The target was the CBM-cenC domain of endo-1,4-beta-xylanase A from Thermotoga maritima.

Target sequence: MVATAKYGTPVIDGEIDEIWNTTEEIETKAVAMGSLDKNATAKVRVLWDENYLYVLAIVKDPVLNKDNSNPWEQDSVEIFIDENNHKTGYYEDDDAQFRVNYMNEQTFGTGGSPARFKTAVKLIEGGYIVEAAIKWKTIKPTPNTVIGFNIQVNDANEKGQRVGIISWSDPTNNSWRDPSKFGNLRLIK

Starting minibinder: MTYEELKEKIREVLKKHNSPAMKIVKILIEALIGSVPNLEEVKKFFRDLKKMLNAMASKYTEEELYEQHQAANEIQRLYDEYFDENPEAR

Folding the sequences together gives this model.
Amino acid sequence: MVATAKYGTPVIDGEIDEIWNTTEEIETKAVAMGSLDKNATAKVRVLWDENYLYVLAIVKDPVLNKDNSNPWEQDSVEIFIDENNHKTGYYEDDDAQFRVNYMNEQTFGTGGSPARFKTAVKLIEGGYIVEAAIKWKTIKPTPNTVIGFNIQVNDANEKGQRVGIISWSDPTNNSWRDPSKFGNLRLIK
Amino acid sequence: MTYEELKEKIREVLKKHNSPAMKIVKILIEALIGSVPNLEEVKKFFRDLKKMLNAMASKYTEEELYEQHQAANEIQRLYDEYFDENPEAR
């Protein structure tokens, strides 16, 4: 999987600023659980600047639930980064996982932290919008830097059971431990 | 916190995890805390542990593998906290 992210600094407030229209739209189509016709998916855009990677996800998910005590089993978006793009089969110091549910509650996997993650979520008819900023940890990107990237949508039913796992690059549900499952994201001017 | 307090917090994390899958993790973590590692040694240890757990993934259920990684992440966060409070130990 390959995509581009344009240089730009959006406001993280849950509103889709015009600057988002300057960068490529990608879609979550890699099915690890469920199906594209039944389960939550997202249309995604990515921007970057010297300080942050910025992610917009417009999630189609008509049934929203966060009752499960496991955050990954709630209706949510997960963002994965591999700053040096080594794509090792295990997480290194530059690899990180960030999660935010439809109520803007943040949780973290390996390498993630609240100091690095700014989010806003807005409920819309049939789903929700996520805007996120992730602070660079190990690199200072320049134009044409390539990072490892993935984004996953978790879909919970009315009973609080996860029934969908659909991402941009990983049909195996292994992005939480295996950066080799990430796609390539070129940071362009 | 002190290193003795860190060891106590780490052992509290391990105490929550009694599955057979956690046996190897507990052994390796006890060796780590006994070695009194610096920051670079801790980073290397947890990278190597995650590499090993992924290489052995077929020996465990997905739930067991999640448990192993979650415990590792929680313990690494405790070390990060310790080094933030004790920069001379880094």

All structures and outcomes here were computed rather than measured, with each effect judged by comparing predicted interfaces.

## Mutant 1

The binder edits p.Lys50Ile/p.Tyr66Arg underperformed the starting design in silico, leaving it the current lead. On binder helix 3, Lys50 had rested against target Thr110, which the shorter isoleucine hardly reached. On helix 4, Arg66 kept tyrosine's contact with target Trp176 and added target Trp72, but approached the likewise positive target Arg162.

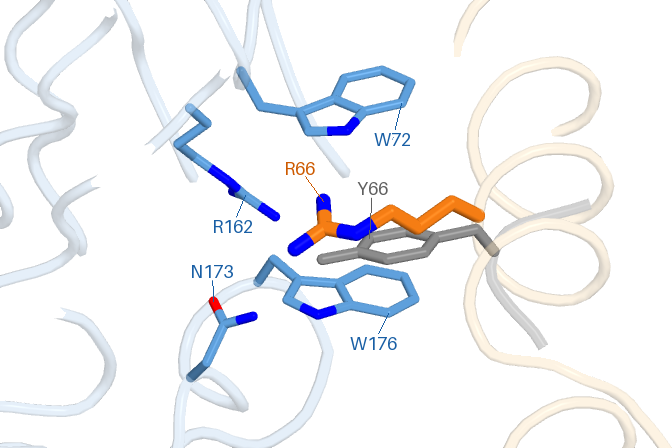
The edit p.Tyr66Arg, with the old side chain gray, the new one orange, and target Trp72, Arg162, Asn173 and Trp176 blue. Each close-up shows one of several predicted models, with close polar atoms joined by dashes; the description keeps to bonds found in a majority of the models.

## Mutant 2

With p.Lys43His/p.His69Met, the binder underperformed the current lead. Position 43 only grazed target Asp93 either way, and methionine took over histidine's contact with target Trp176. Binder Glu62 lost its hydrogen bond to target Asn173. A flexible chain may have suited the flat tryptophan less than a ring did.

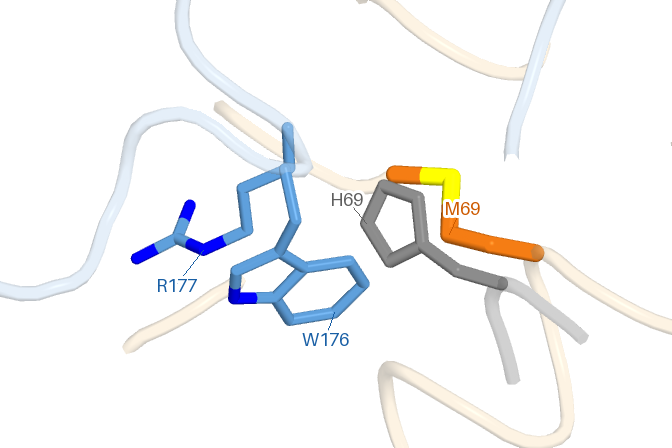
The edit p.His69Met beside target Trp176 and Arg177.

## Mutant 3

The pair p.Lys50Tyr/p.Asn54Tyr performed about level with the current lead and was not kept. Tyr50 still lay against target Thr110. Tyr54 traded asparagine's hydrogen bonds to target Gly89 and Arg177 for packing against target Gly89 and Asp178. A new salt bridge from binder Lys43 to target Asp93 may have compensated.

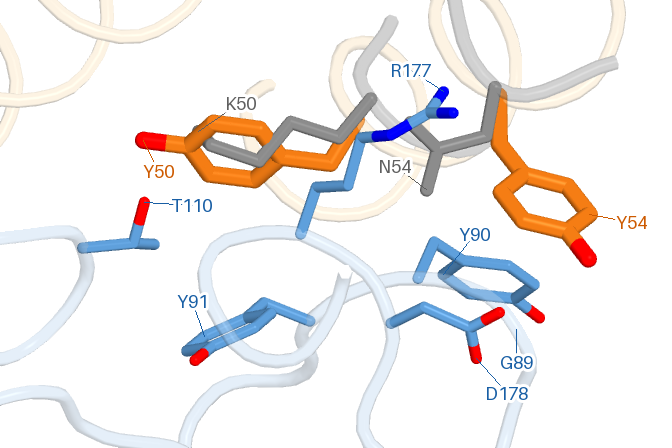
The edits p.Lys50Tyr/p.Asn54Tyr with target Gly89, Thr110, Arg177 and Asp178.

## Mutant 4

Next, p.Asn54Trp/p.Leu65Val underperformed by a wide margin. Binder Asn54 had hydrogen-bonded to target Gly89 and Arg177, while Leu65 had leaned on target Trp176 and Arg177. The mutant could not be placed reliably, so crowding by tryptophan or a gap left by valine remained conjecture.

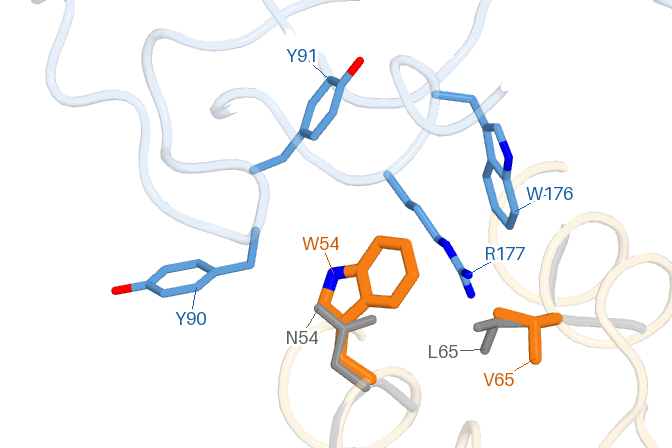
The edits p.Asn54Trp/p.Leu65Val with target Tyr90, Tyr91, Trp176 and Arg177, the old binder overlaid on the new pose.

## Mutant 5

The combination p.Tyr66Arg/p.Asn73Ala far outperformed the start in silico and became the current lead. Arg66 again spanned target Trp72 and Trp176, where attraction between a cation and aromatic rings may have offset repulsion from target Arg99 and Arg162. Ala73 gave up a hydrogen bond to target Thr110 but stayed packed there, and binder Lys43 gained a salt bridge to target Asp93. Mutant 1 also carried Arg66, so the difference lay in adding Ala73, keeping Lys50, or both.

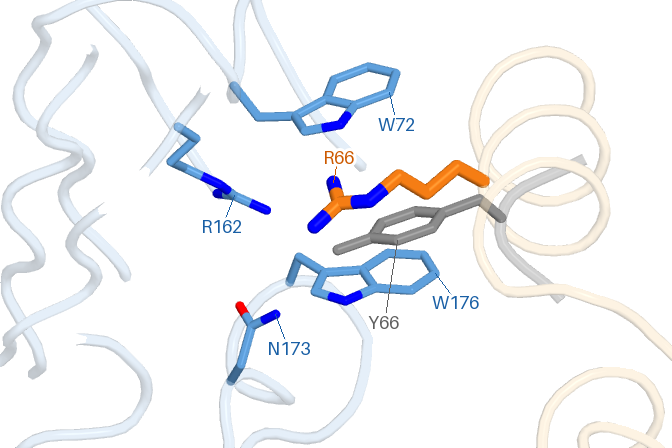
The edit p.Tyr66Arg among target Trp72, Arg162, Asn173 and Trp176.

## Mutant 6

Introducing p.Lys51Tyr/p.Arg66Ile made the binder underperform the current lead. Tyr51 met target Tyr90 as lysine had, and Ile66 touched both target tryptophans, but binder Lys50 lost its hydrogen bond to the backbone of target Tyr91. Relieving the repulsion at position 66 brought no net gain in this pairing.

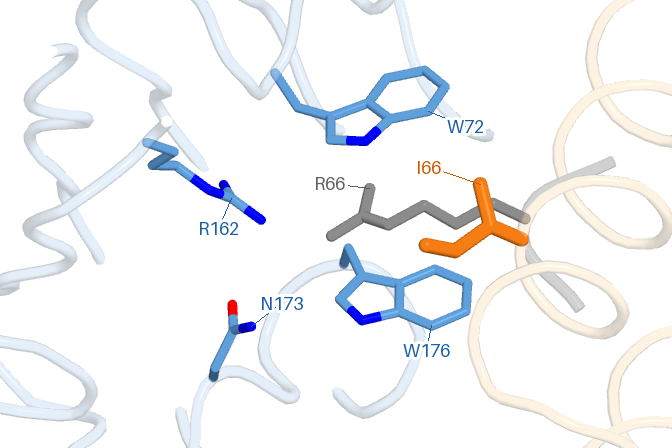
The edit p.Arg66Ile with target Trp72, Arg162, Asn173 and Trp176.

## Mutant 7

The mutant p.Arg66Phe/p.Gln70Arg underperformed in silico. Phe66 preserved contact with both target tryptophans. Binder Gln70 had hydrogen-bonded to the backbone of target Phe108, in a strand, whereas Arg70 settled against target Trp72. Losing that bond or the cation at position 66 could have been the cost.

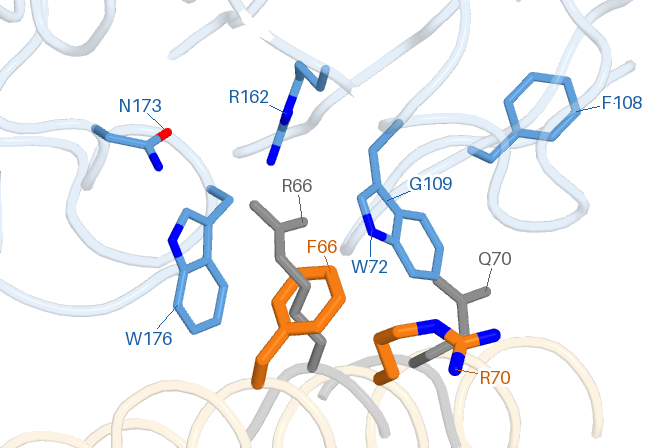
The edits p.Arg66Phe/p.Gln70Arg near target Trp72, Phe108 and Trp176.

## Mutant 8

Together, p.His69Gln/p.Gln70Ile underperformed the current lead. Gln69 remained against target Trp176, though without a ring. Ile70 touched target Trp72, but its hydrocarbon side chain could not hydrogen-bond to target Phe108, again hinting that this bond mattered. Binder Lys43 also let go of target Asp93.

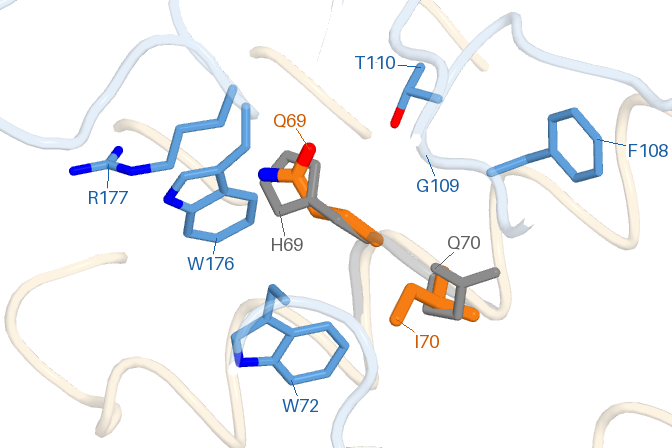
The edits p.His69Gln/p.Gln70Ile with target Trp72, Phe108 and Trp176.

## Mutant 9

After p.Lys51Trp/p.Leu65Tyr, the design underperformed heavily. Binder Lys51 had lain against target Tyr90, and Leu65 against target Trp176 and Arg177. No trustworthy arrangement emerged for the mutant, perhaps because the larger rings did not fit against these loops.

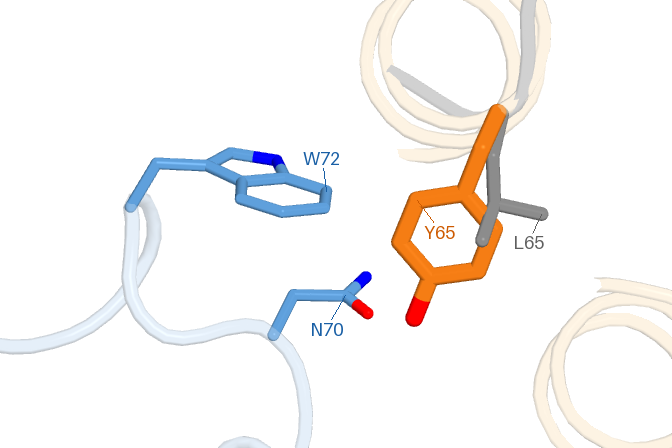
The edit p.Leu65Tyr with target Asn70 and Trp72, the old binder overlaid on the new pose.

## Mutant 10

The edits p.Arg66Trp/p.Ala73Tyr greatly underperformed in silico. They put bulky aromatics where Arg66 had met the target tryptophans and Ala73 had met target Thr110. Crowding was plausible, but the predicted complex was too uncertain to show it.

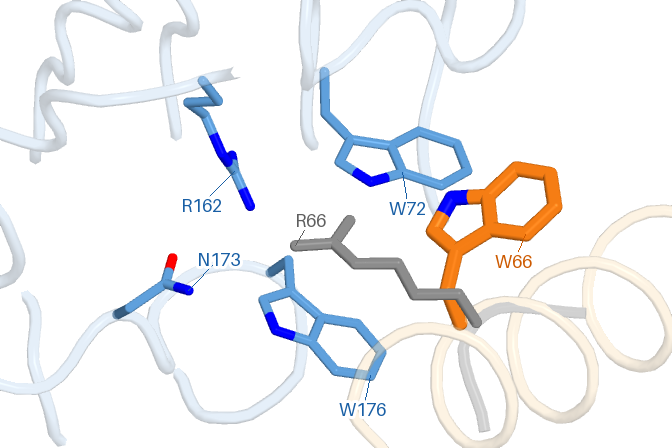
The edit p.Arg66Trp with target Trp72, Arg162, Asn173 and Trp176.

## Mutant 11

With p.Ser58Pro/p.Gln76Lys, the binder outperformed the current lead and replaced it. On helix 4, Gln76 had only brushed target Asp93, whereas Lys76 formed a salt bridge with it. Lys76 also sat near the positive target Lys137, which gained its own salt bridge to binder Asp80. Position 58 made no lasting target contact either way, so the charge pairs seemed the likelier cause, although neither edit was tested alone.

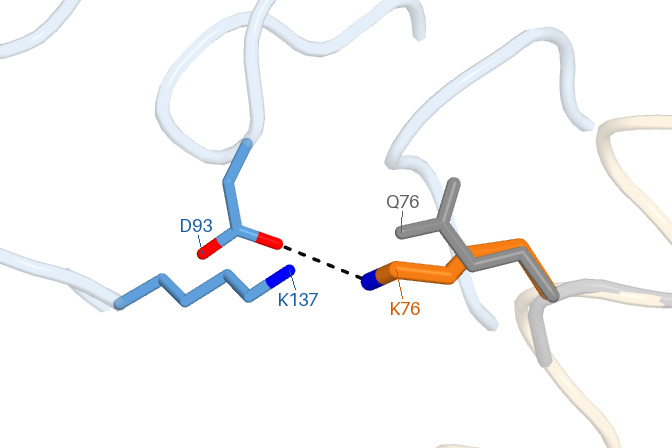
The edit p.Gln76Lys beside target Asp93 and Lys137.

## Mutant 12

The triple p.Lys43Gln/p.Met56Ile/p.Asp84Glu underperformed by a large margin. Gln43 drew back from target Asp93, while binder positions 56 and 84 had no stable target contact before or after. Binder Lys50 and Gln70 lost their hydrogen bonds to target Thr110 and Phe108, respectively. Contacts at the edited sites did not explain so large a drop.

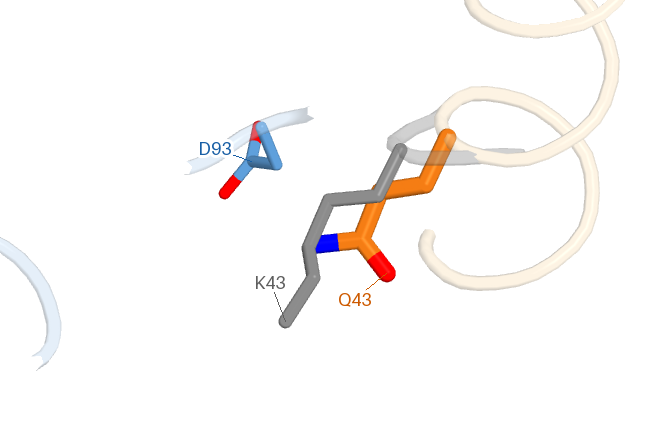
The edit p.Lys43Gln with target Asp93.

## Mutant 13

Pairing p.Lys43Gln/p.His69Phe gave a mutant that sharply underperformed the current lead. Gln43 stayed against target Asp93, and Phe69 extended histidine's contact with target Trp176 to target Arg177. The cost may have arisen elsewhere: binder Arg47 left target Tyr90 and Glu92, and binder Lys50 switched its hydrogen bond from target Thr110 to the backbone of target Tyr91.

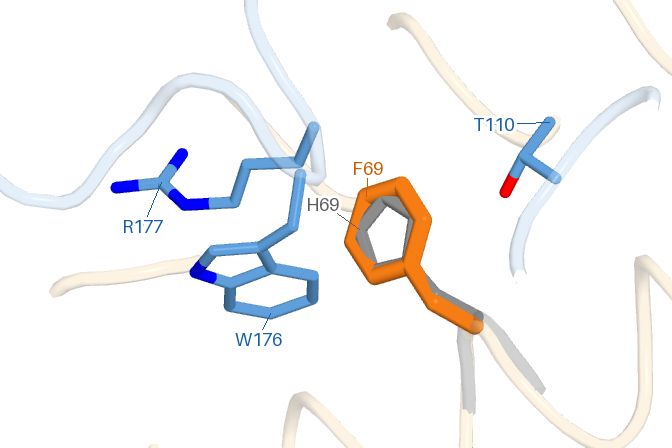
The edit p.His69Phe near target Thr110, Trp176 and Arg177.

## Mutant 14

The set p.Lys43Gln/p.Lys50Asn/p.His69Phe slightly outperformed the current lead in silico, and all three edits were carried forward. Gln43 added a hydrogen bond to target Asp93, and Phe69 covered target Trp176 and Arg177. Asn50 gave up lysine's contacts with target Thr110 and hydrogen-bonded to the backbone of target Tyr91. Only p.Lys50Asn separated this design from mutant 13, so it accounted for the recovery in this setting. Perhaps the short amide reached that backbone without displacing binder Arg47.

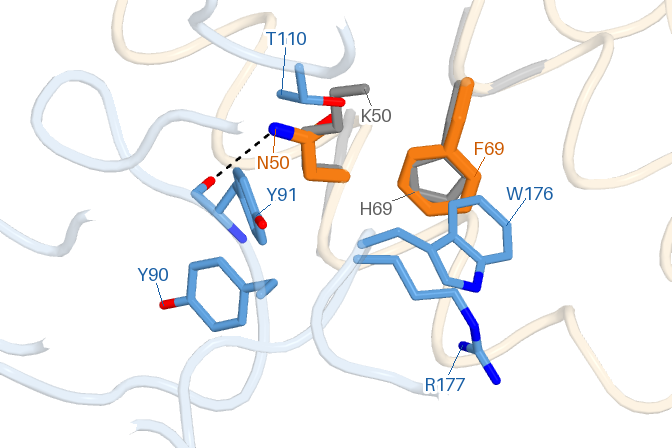
The edits p.Lys50Asn/p.His69Phe with target Tyr91, Thr110, Trp176 and Arg177.

## Mutant 15

In silico, p.Ala57Pro/p.Phe69Trp underperformed the current lead. Pro57 lost alanine's faint contact with target Arg177 and may have strained helix 3. Trp69 spread further than phenylalanine, onto target Tyr91 and Thr110, but binder Gln43 and Asn54 lost hydrogen bonds to target Asp93 and Arg177, respectively. The broader packing apparently did not repay those losses.

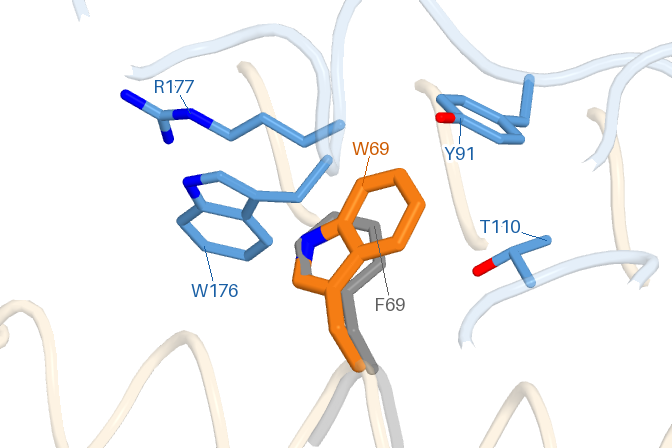
The edit p.Phe69Trp among target Tyr91, Thr110, Trp176 and Arg177.

## Mutant 16

The binder carrying p.Asn50Ile/p.Asn54Tyr/p.Glu63Tyr underperformed severely. Ile50 merely skimmed target Tyr90, Tyr91 and Thr110, and Tyr54 rested on target Gly89, so the hydrogen bonds of both asparagines were gone. Position 63 moved its hydrogen bond from target Asn70 to target Glu73. Since Tyr54 had been tolerated in mutant 3, the damage probably depended on the accompanying changes.

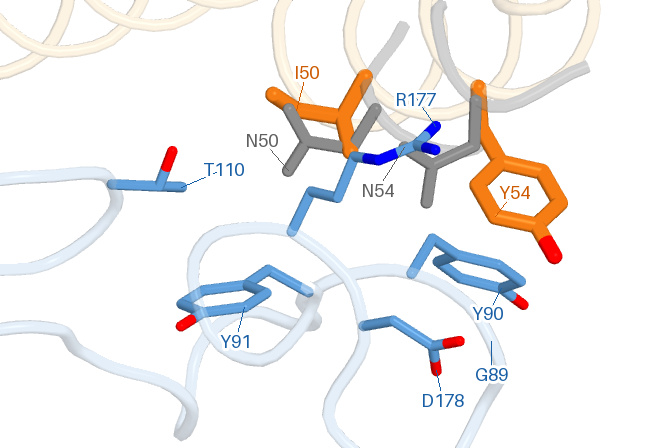
The edits p.Asn50Ile/p.Asn54Tyr with target Gly89, Tyr91, Thr110 and Arg177.

## What the predictions favored

Mutant 14 was the best design overall and far outperformed the start in silico. It carried p.Lys43Gln/p.Lys50Asn/p.Ser58Pro/p.Tyr66Arg/p.His69Phe/p.Asn73Ala/p.Gln76Lys, and its interface was predicted with confidence.

Final sequence: MTYEELKEKIREVLKKHNSPAMKIVKILIEALIGSVPNLEEVQKFFRDLNKMLNAMAPKYTEEELREQFQAAAEIKRLYDEYFDENPEAR

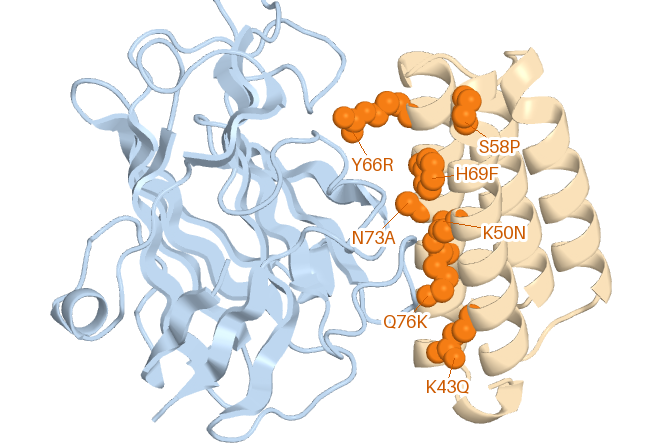
The final complex, with the target pale blue, the binder pale orange, and side chains that differ from the start as orange spheres.

On binder helix 3, the predictions favored amides that hydrogen-bonded to the target's loops: Gln43 to target Asp93, Asn50 to target Tyr91, and Asn54 to target Gly89 and Arg177. The long chains of binder Arg47 and Lys51 lay against target Tyr90.

On helix 4, they favored Arg66 across target Trp72 and Trp176, a medium-sized ring at position 69 (phenylalanine when accompanied by Asn50), Gln70 bonded to the backbone of target Phe108, and a small Ala73 against target Thr110. Complementary charges completed the interface, with binder Glu62, Lys76 and Asp80 pairing with target Arg162, Asp93 and Lys137, respectively.

They disfavored designs that replaced binder Leu65, Arg66 or Gln70, or that put isoleucine at position 50, tryptophan at 51, 54 or 69, or tyrosine at 73. Each of those edits came with others, so these cautions applied most firmly to the combinations tested.